Student: What surface does this 76-residue minibinder cover? Its target is an Imm42 family immunity protein from Ruminococcus, or possibly one domain of it.

Target sequence: MVIGDPYKFSIIFDRVDKWNMSINDNNGYLNLSIDSEIFPKKLINTIVNTSLFDIKNSLNNIPVDTSIYNMNTSEAFKTLYNLVYPVEFENDNDYRYELSPMALTDENAFVFAVKGKGKVKIVASILEYDYENSRYIFNDKVIEVILEQDEIAEIVNNIDDIINGYIEPEE

Starting binder: MKPEAIFSIMRSLLGRNARRPSRRTIGLLEAGIDRLERQEGSLTPDERRTSRALIAEARTAIAETEVMLEAAKKAR

Backbone model:
């Protein structure tokens, strides 16, 4: 099943009946599609409705920051990463900018969002972990898409429909 | 959202927070509490009892996690 526009930003998921003991069990897989790219490439095993709820909550709470919105793709990603995962231990994490559910970040797939100019900028990258320095390494492979606020609202509404169990039976 | 769906989500989040306490997870628990409170008027008596028990459990988990995070911050 797909929520959203796979050429811009979408959620690709399926509940796997063989893993679920009842119709309300929600084990399955969930990935994103960002700028026509499956993100990440590996299938992500998760409790689907919990990950959908995580994404919905993130989409509903994206902060406005026009300065960050106006940055180029790579600068925006690095700035947002450092707001969510600050280097200095005494800083609080600002998870409002994080769009990726925890199931994706466990696989080194990071997605952030920021509002500006009445729109939403989404930036995404898969990072390598540097075990010598115990930190992620930024790279130049950053995906960017821009969504309208009504596109976000439509995704949120479709998530609600899926969580409420409005799912057509598969053939 | 069907009551059973949000109940299942809250149980999943509580389990996650028990294994890996975090500000990210308690933020989701807070959003779930808001959802449960908004729908309380449409619940059956049994569903309302379940909902209130989950809210109480979630509030306890949030408070304990906040204390732990504040203590870690102040220990610097």
């Amino acid at each position: 099943m797909v929520i959203g526009d796979p050429y811009k930003f979408s959620i690709i998921f399926d509940r796997v009946d063989k893993w679920n003991m009842s119709i309300n069990d929600n084990n399955g897989y969930l990935n994103l599609s960002i700028d026509s790219e499956i993100f990440p490439k590996k299938l992500i095993n998760t409790i689907v409705n919990t990950s959908l709820f995580d994404i919905k909550n993130s989409l509903n709470n994206i902060p406005v920051d026009t300065s960050i919105y106006n940055m180029n793709t790579s600068e925006a990603f690095k700035t947002l990463y450092n707001l969510v995962y600050p280097v200095e231990f005494e800083n609080d994490n600002d998870y409002r900018y994080e769009l990726s559910p925890m199931a994706l970040t466990d696989e080194n797939a990071f997605v952030f969002a920021v509002k500006g100019k009445g729109k939403v900028k989404i930036v995404a990258s898969i990072l390598e972990y540097d075990y010598e320095n115990s930190r992620y390494i930024f790279n130049d492979k950053v995906i960017e898409v821009i969504l309208e606020q009504d596109e976000i609202a439509e995704i949120v509404n479709n998530i609600d429909d899926i969580i409420n169990g409005y799912i057509e039976p598969e053939e | 959202m069907k009551p059973e769906a949000i109940f299942s989500i809250m149980r999943s989040l509580l389990g996650r927070n028990a294994r890996r306490p975090s500000r990210r997870t308690i933020g989701l628990l807070e959003a779930g509490i808001d959802r449960l409170e908004r729908q309380e008027g449409s619940l059956t008596p049994d569903e309302r009892r379940t909902s209130r028990a989950l809210i109480a459990e979630a509030r306890t988990a949030i408070a304990e996690t906040e204390v732990m995070l504040e203590a870690a911050k102040k220990a610097r």

Tutor: It covers a largely helical patch, where the target's hydrophobic F53, M102 and I163 lie among polar residues such as T50, D54 and E98. The binder meets it mainly with its N-terminus and first two helices. The structures and outcomes are all computed, and none is confirmed by measurement.

Student: Does changing the binder by R16→K + L28→Q weaken the interaction?

Tutor: Yes, the prediction is much weaker, with no reliable placement of the binder. Originally, R16 in helix 1 rests on target M102, and L28 in helix 2 on target D54 and N57. Either contact may suffer, so the starting binder remains the working design.

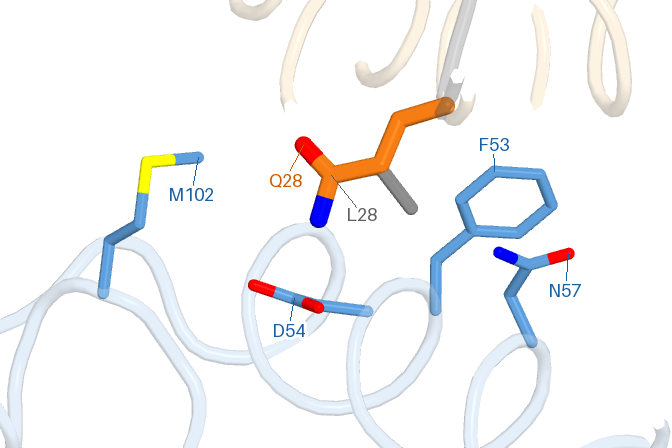
L28→Q is overlaid on the earlier pose, with the old side chain gray, the new one orange, and target F53, D54, N57 and M102 blue. The close-ups each come from a single predicted structure, whose polar contacts are dashed; some don't hold up in repeat predictions, and the text doesn't count them.

Student: Is T25→I + G32→L a gain, a loss or neutral for binding?

Tutor: A predicted gain, and both changes carry forward. These helix 2 positions previously only grazed the target; now I25 packs against target M102 and L32 against target F53. Binder R16 and R24 gain polar contacts with target D106 and S58 respectively, while binder I6 and A31 leave F53. Burying more hydrophobic surface may help, but neither change can be credited alone.

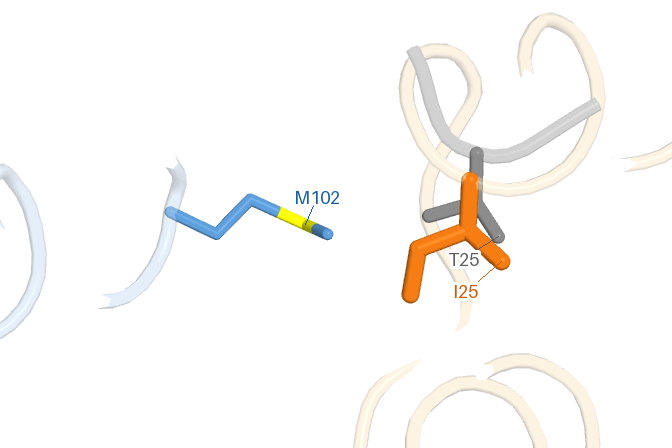
T25→I is shown beside target M102.

Student: What does I9→E + K73→S do to the strength of the complex?

Tutor: It is predicted to weaken it greatly, leaving no dependable pose. I9 in helix 1 sits against target N49, T50 and F53, where burying a charge is probably costly. Serine also cannot keep the salt bridge from K73 in helix 3 to target D92.

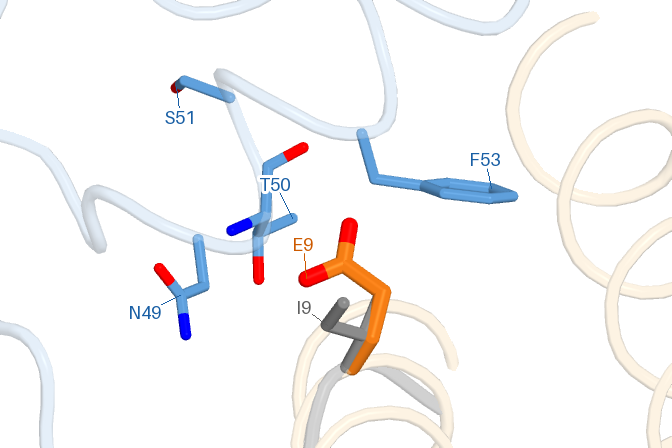
I9→E is overlaid on the earlier pose near target N49, T50, S51 and F53.

Student: Does M1→I + K2→E weaken the interaction?

Tutor: Yes, modelled binding falls. In the N-terminal loop, I1 keeps methionine's contact with target F53 and adds target I163, while E2 keeps lysine's packing and backbone hydrogen bond with target N164. These contacts don't explain the decline.

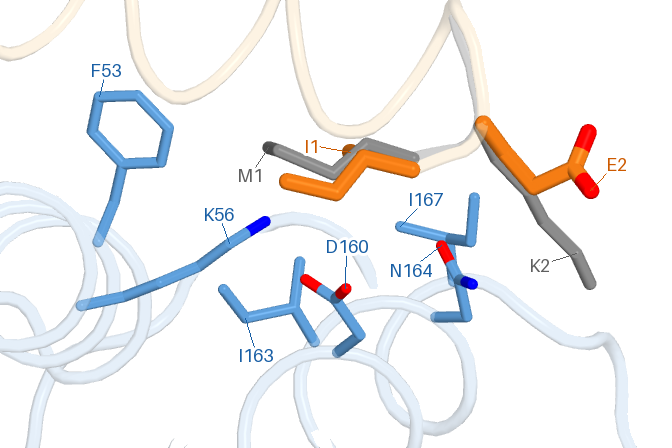
M1→I + K2→E appears with target residues including F53, I163 and N164.

Student: How would you label I25→L + L28→Y: gain, loss or neutral?

Tutor: A large predicted loss, with no convincing docking. Binder I25 lies on target M102, and binder L28 fits against target F53, D54 and N57. Tyrosine may be too bulky there, though leucine's different branching at 25 could also matter.

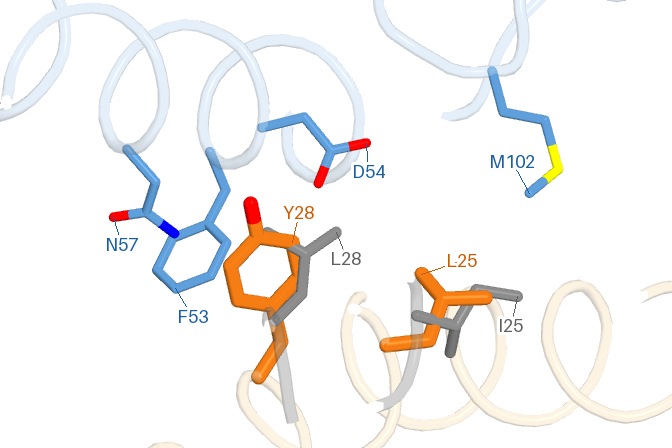
I25→L + L28→Y is shown with target F53, D54, N57 and M102.

Student: How does K2→T + K73→S affect the complex?

Tutor: It weakens it in the prediction. Binder position 2 trades its packing and backbone hydrogen bond with target N164 for packing on target E168. S73 loses the bridge to target D92 and finds no lasting partner. Either loss could be responsible.

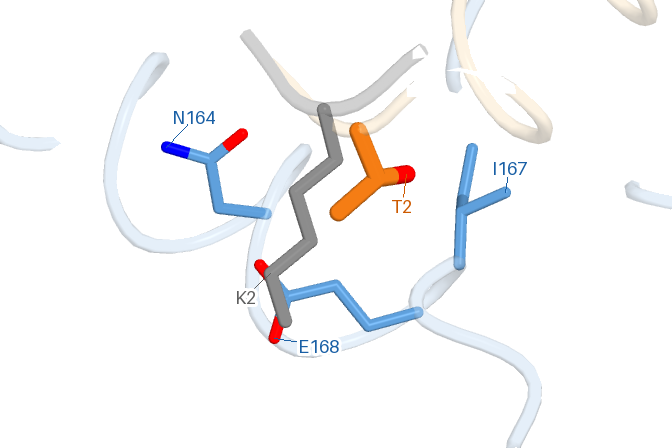
K2→T is shown near target N164, I167 and E168.

Student: Does R20→W + R24→Y loosen the interaction?

Tutor: Yes, computed binding drops sharply and the pose is uncertain. The binder's loop residue R20 pairs with target D106. R24 in helix 2 reaches many target residues: it forms salt bridges with D54 and E98, hydrogen-bonds to S58 and the S100 backbone, and lies against Y95, E98 and M102. Uncharged aromatics probably cannot serve this acidic patch as arginine does.

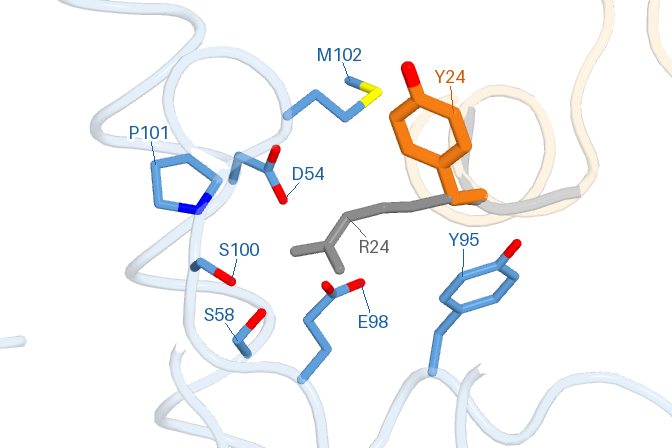
R24→Y is overlaid on the earlier pose among target D54, S58, Y95, E98 and M102.

Student: Gain, loss or neutral for M1→F + L32→F?

Tutor: A large expected loss, without a trustworthy pose. Binder M1 and L32 both touch target F53. Phenylalanine keeps them hydrophobic, but two rigid rings may crowd that shared spot.

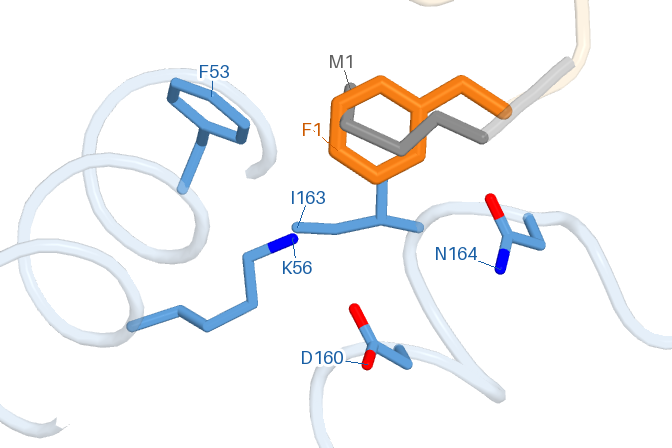
M1→F appears with target F53, K56, D160, I163 and N164.

Student: What does L13→Q + R23→W do to binding?

Tutor: It greatly weakens predicted binding, and no clear arrangement emerges. L13 in helix 1 covers target T50, and R23 in helix 2 leans on target Y95. Added polarity at the first or bulk at the second could spoil the fit.

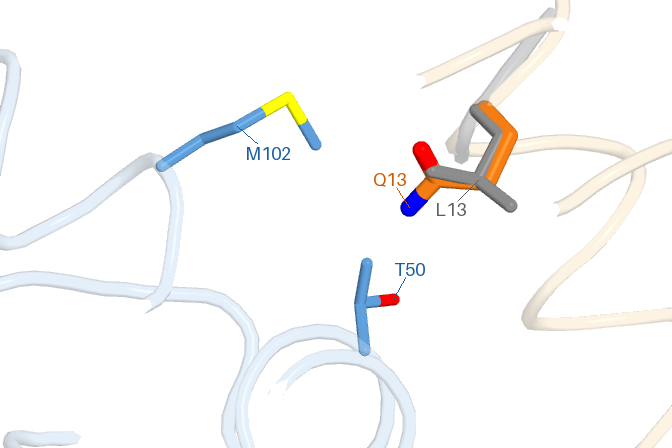
L13→Q is overlaid on the earlier pose near target T50 and M102.

Student: Does L28→Q + K73→L weaken the interaction?

Tutor: Yes, severely in the prediction, which cannot place this candidate reliably. Glutamine puts a polar group where leucine meets target F53, D54 and N57, and L73 has no charge to pair with target D92. Both candidates with Q28 fare badly, though neither isolates it.

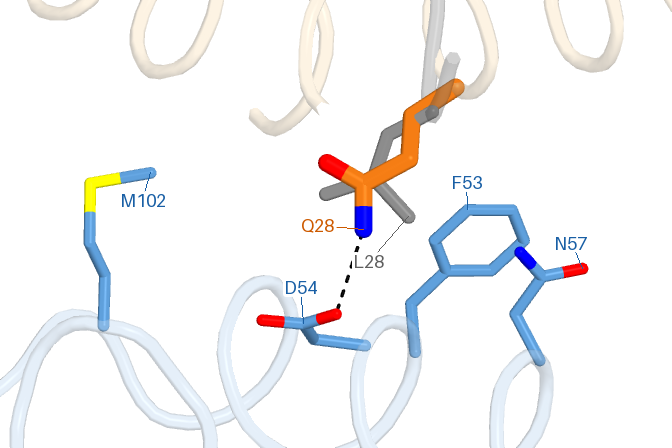
L28→Q is shown with target F53, D54, N57 and M102.

Student: Which label fits L13→I + R24→A?

Tutor: A large predicted loss, and the binder adopts a different pose. I13 touches target Y29 instead of T50, while A24 makes a backbone-to-backbone hydrogen bond with target S36. Losing arginine's network around target D54 and E98 plausibly frees the binder from its original site.

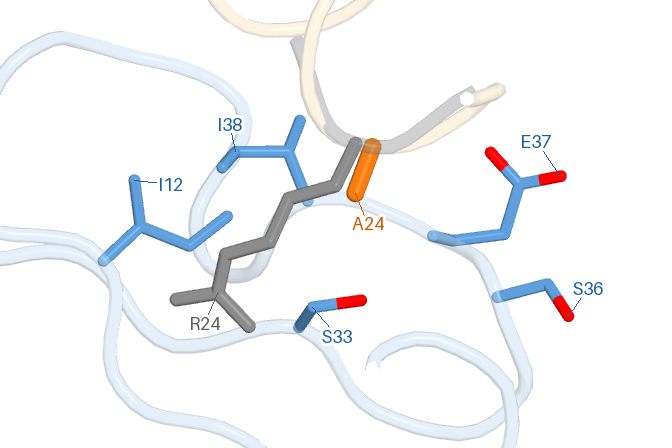
R24→A is shown with the old binder overlaid on the new pose, near target S33, S36, E37 and I38.

Student: What happens to the complex with R16→E + R24→H?

Tutor: It is modelled as far weaker, with no settled pose. E16 would put a negative charge where arginine pairs with target D106. Histidine, shorter and mostly neutral, is unlikely to span target D54 and E98 as binder R24 does.

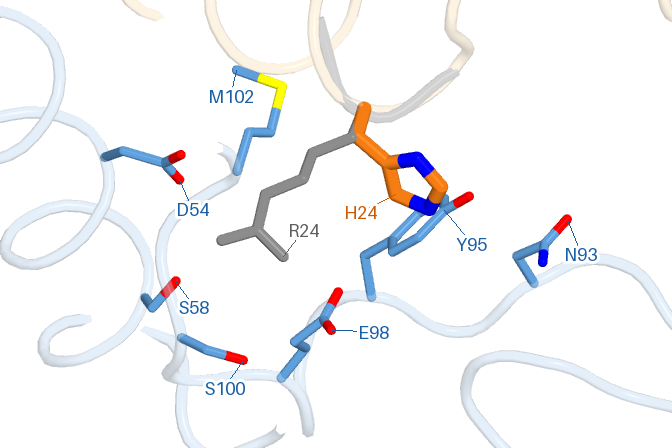
R24→H is overlaid on the earlier pose among target D54, S58, Y95, E98 and M102.

Student: Does R16→Y + R24→E weaken binding?

Tutor: Yes, predicted binding is much poorer and the placement unresolved. Tyrosine gives up the salt bridge to target D106, and E24 would face the target's acidic D54 and E98, probably turning attraction into repulsion.

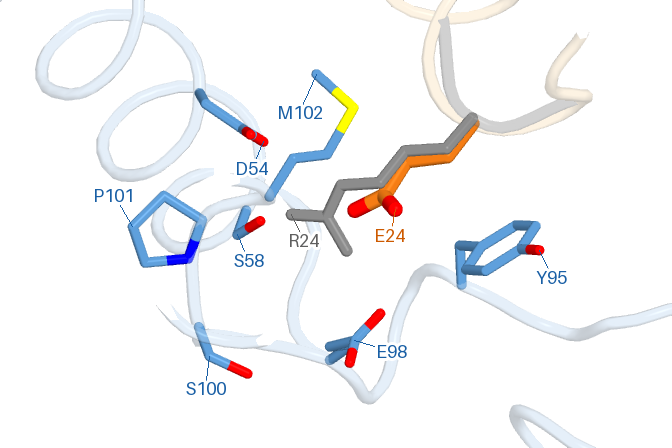
R24→E is overlaid on the earlier pose near target D54, S58, Y95 and E98.

Student: Is S12→D + R35→H a gain, a loss or neutral?

Tutor: A computed gain, and this becomes the working design. D12 in helix 1 keeps serine's packing and hydrogen bond with target T50 and adds contact with target I47. In helix 2, R35 sat near the target's similarly charged K56, whereas H35 rests on target F53. Extra packing, less repulsion or both may explain it.

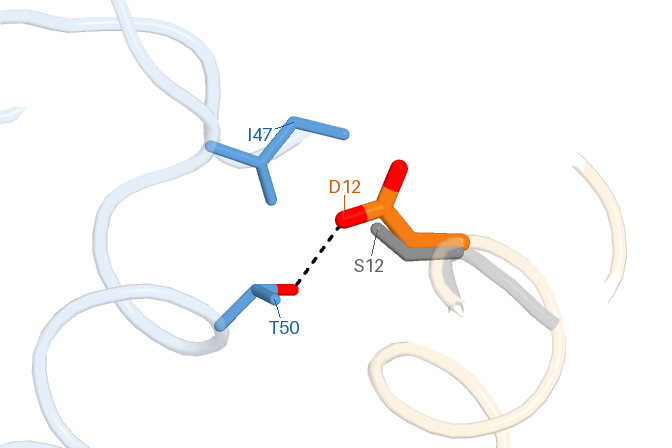
S12→D is shown beside target I47 and T50.

Student: What does M1→D + R16→Y do to the strength of the complex?

Tutor: It weakens it greatly in the prediction. Binder position 1 leaves target F53 for N164, binder K2 loses its hold on N164, and binder H35 comes off F53. Y16 hydrogen-bonds to target D106, where R16 only brushes the target in the working design's model. A charged residue at position 1 may unsettle that end, though its effect isn't isolated.

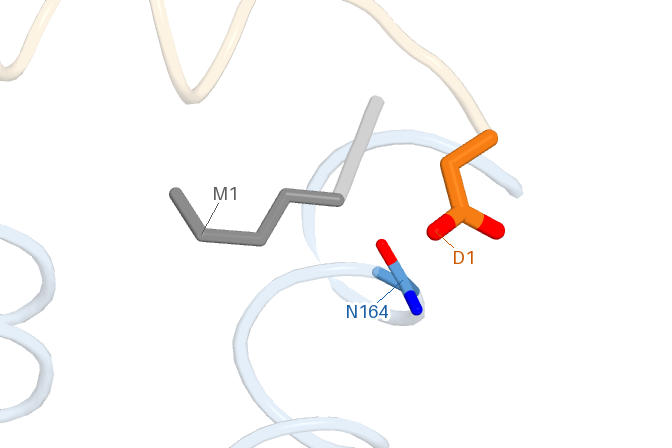
M1→D is shown near target N164, with the old binder overlaid on the new pose.

Student: Does I25→T + H35→D weaken the interaction?

Tutor: No, it is predicted to tighten, and both changes are kept. The restored T25 only skims target M102, and D35 gives up target F53 without a steady replacement, while binder K2 gains contact with target Y166. The lost packing doesn't explain an improvement. A negative charge in the vicinity of target K56 might help, but no salt bridge appears.

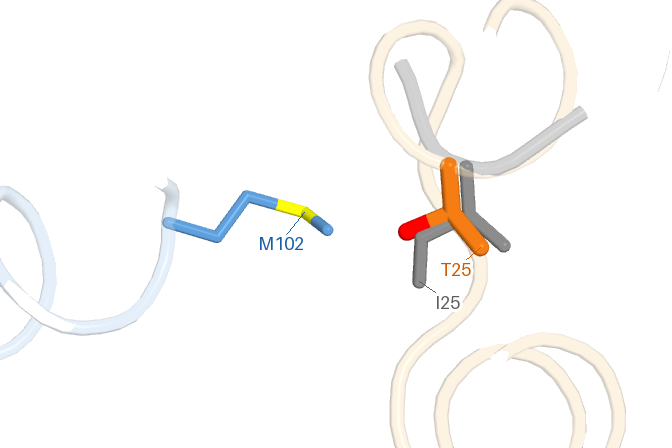
I25→T is shown beside target M102.

Student: How would you label R20→V + R24→H?

Tutor: A large predicted loss, with no credible pose. The changes remove the arginines pairing with target D106, D54 and E98, probably leaving those acidic groups poorly matched.

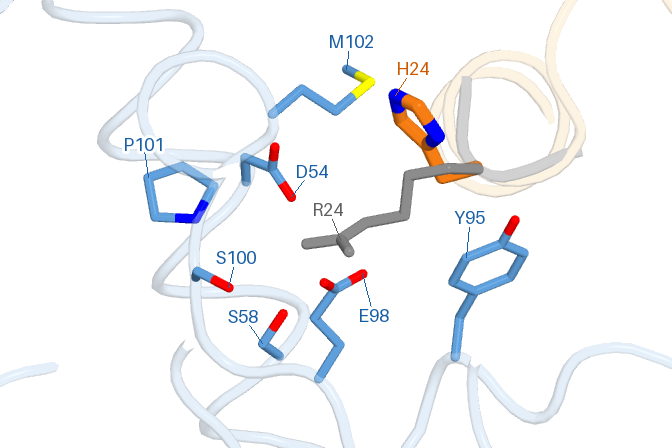
R24→H is overlaid on the earlier pose near target D54, Y95, E98 and M102.

Student: What does M1→A + A72→Y do to binding?

Tutor: It weakens modelled binding. Binder M1 lies against target F53 and I163, whereas alanine merely grazes target N164, and binder K2 loses target Y166. Position 72 in helix 3 has no stable target contact either way, so the shortened first side chain is the likelier cause.

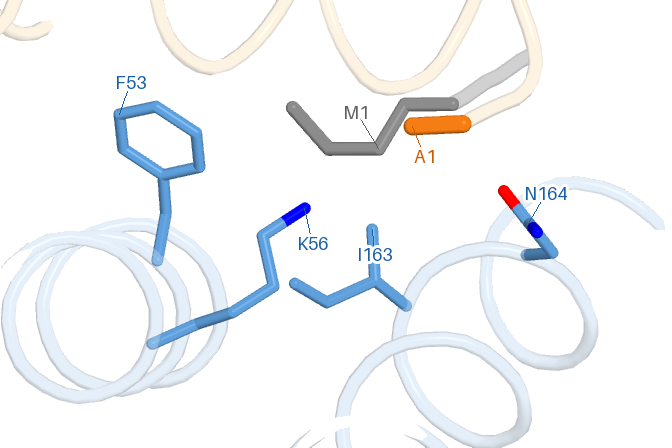
M1→A appears with target F53, K56, I163 and N164.

Student: Which design is best overall?

Tutor: The one carrying S12→D + G32→L + R35→D, with position 25 back at threonine. It is predicted to be far better than the start, and its interface is modelled with confidence.

Final binder: MKPEAIFSIMRDLLGRNARRPSRRTIGLLEALIDDLERQEGSLTPDERRTSRALIAEARTAIAETEVMLEAAKKAR

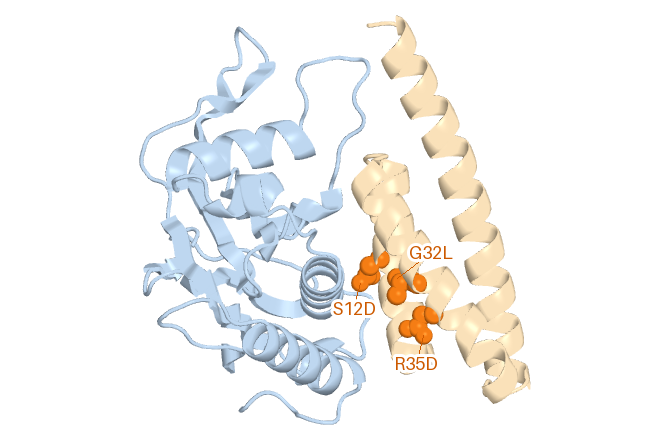
The final complex shows the target in pale blue and the binder in pale orange, with side chains that differ from the start as orange spheres.

Student: What does this target want from a binder?

Tutor: The changes come in pairs, so individual preferences are inferences. The predictions favor arginine at binder position 24, facing target D54 and E98; every candidate replacing it does far worse. Further positive charges support it: binder R16 and R20 pair with target D106, and binder K73 with target D92.

They also favor nonaromatic hydrophobic side chains around target F53, supplied by binder M1, I9, L28 and L32. Binder D12 and L13 cover target T50, binder K2 holds target N164, and binder R23 rests on target Y95. Position 25 need not be strongly hydrophobic, and the better designs drop the positive charge at 35, near target K56.

They disfavor acidic or uncharged replacements for the salt-bridging residues, polar groups at binder positions 9, 13 and 28, aromatic rings at 1, 28 and 32, and a small, branched or acidic residue in place of M1.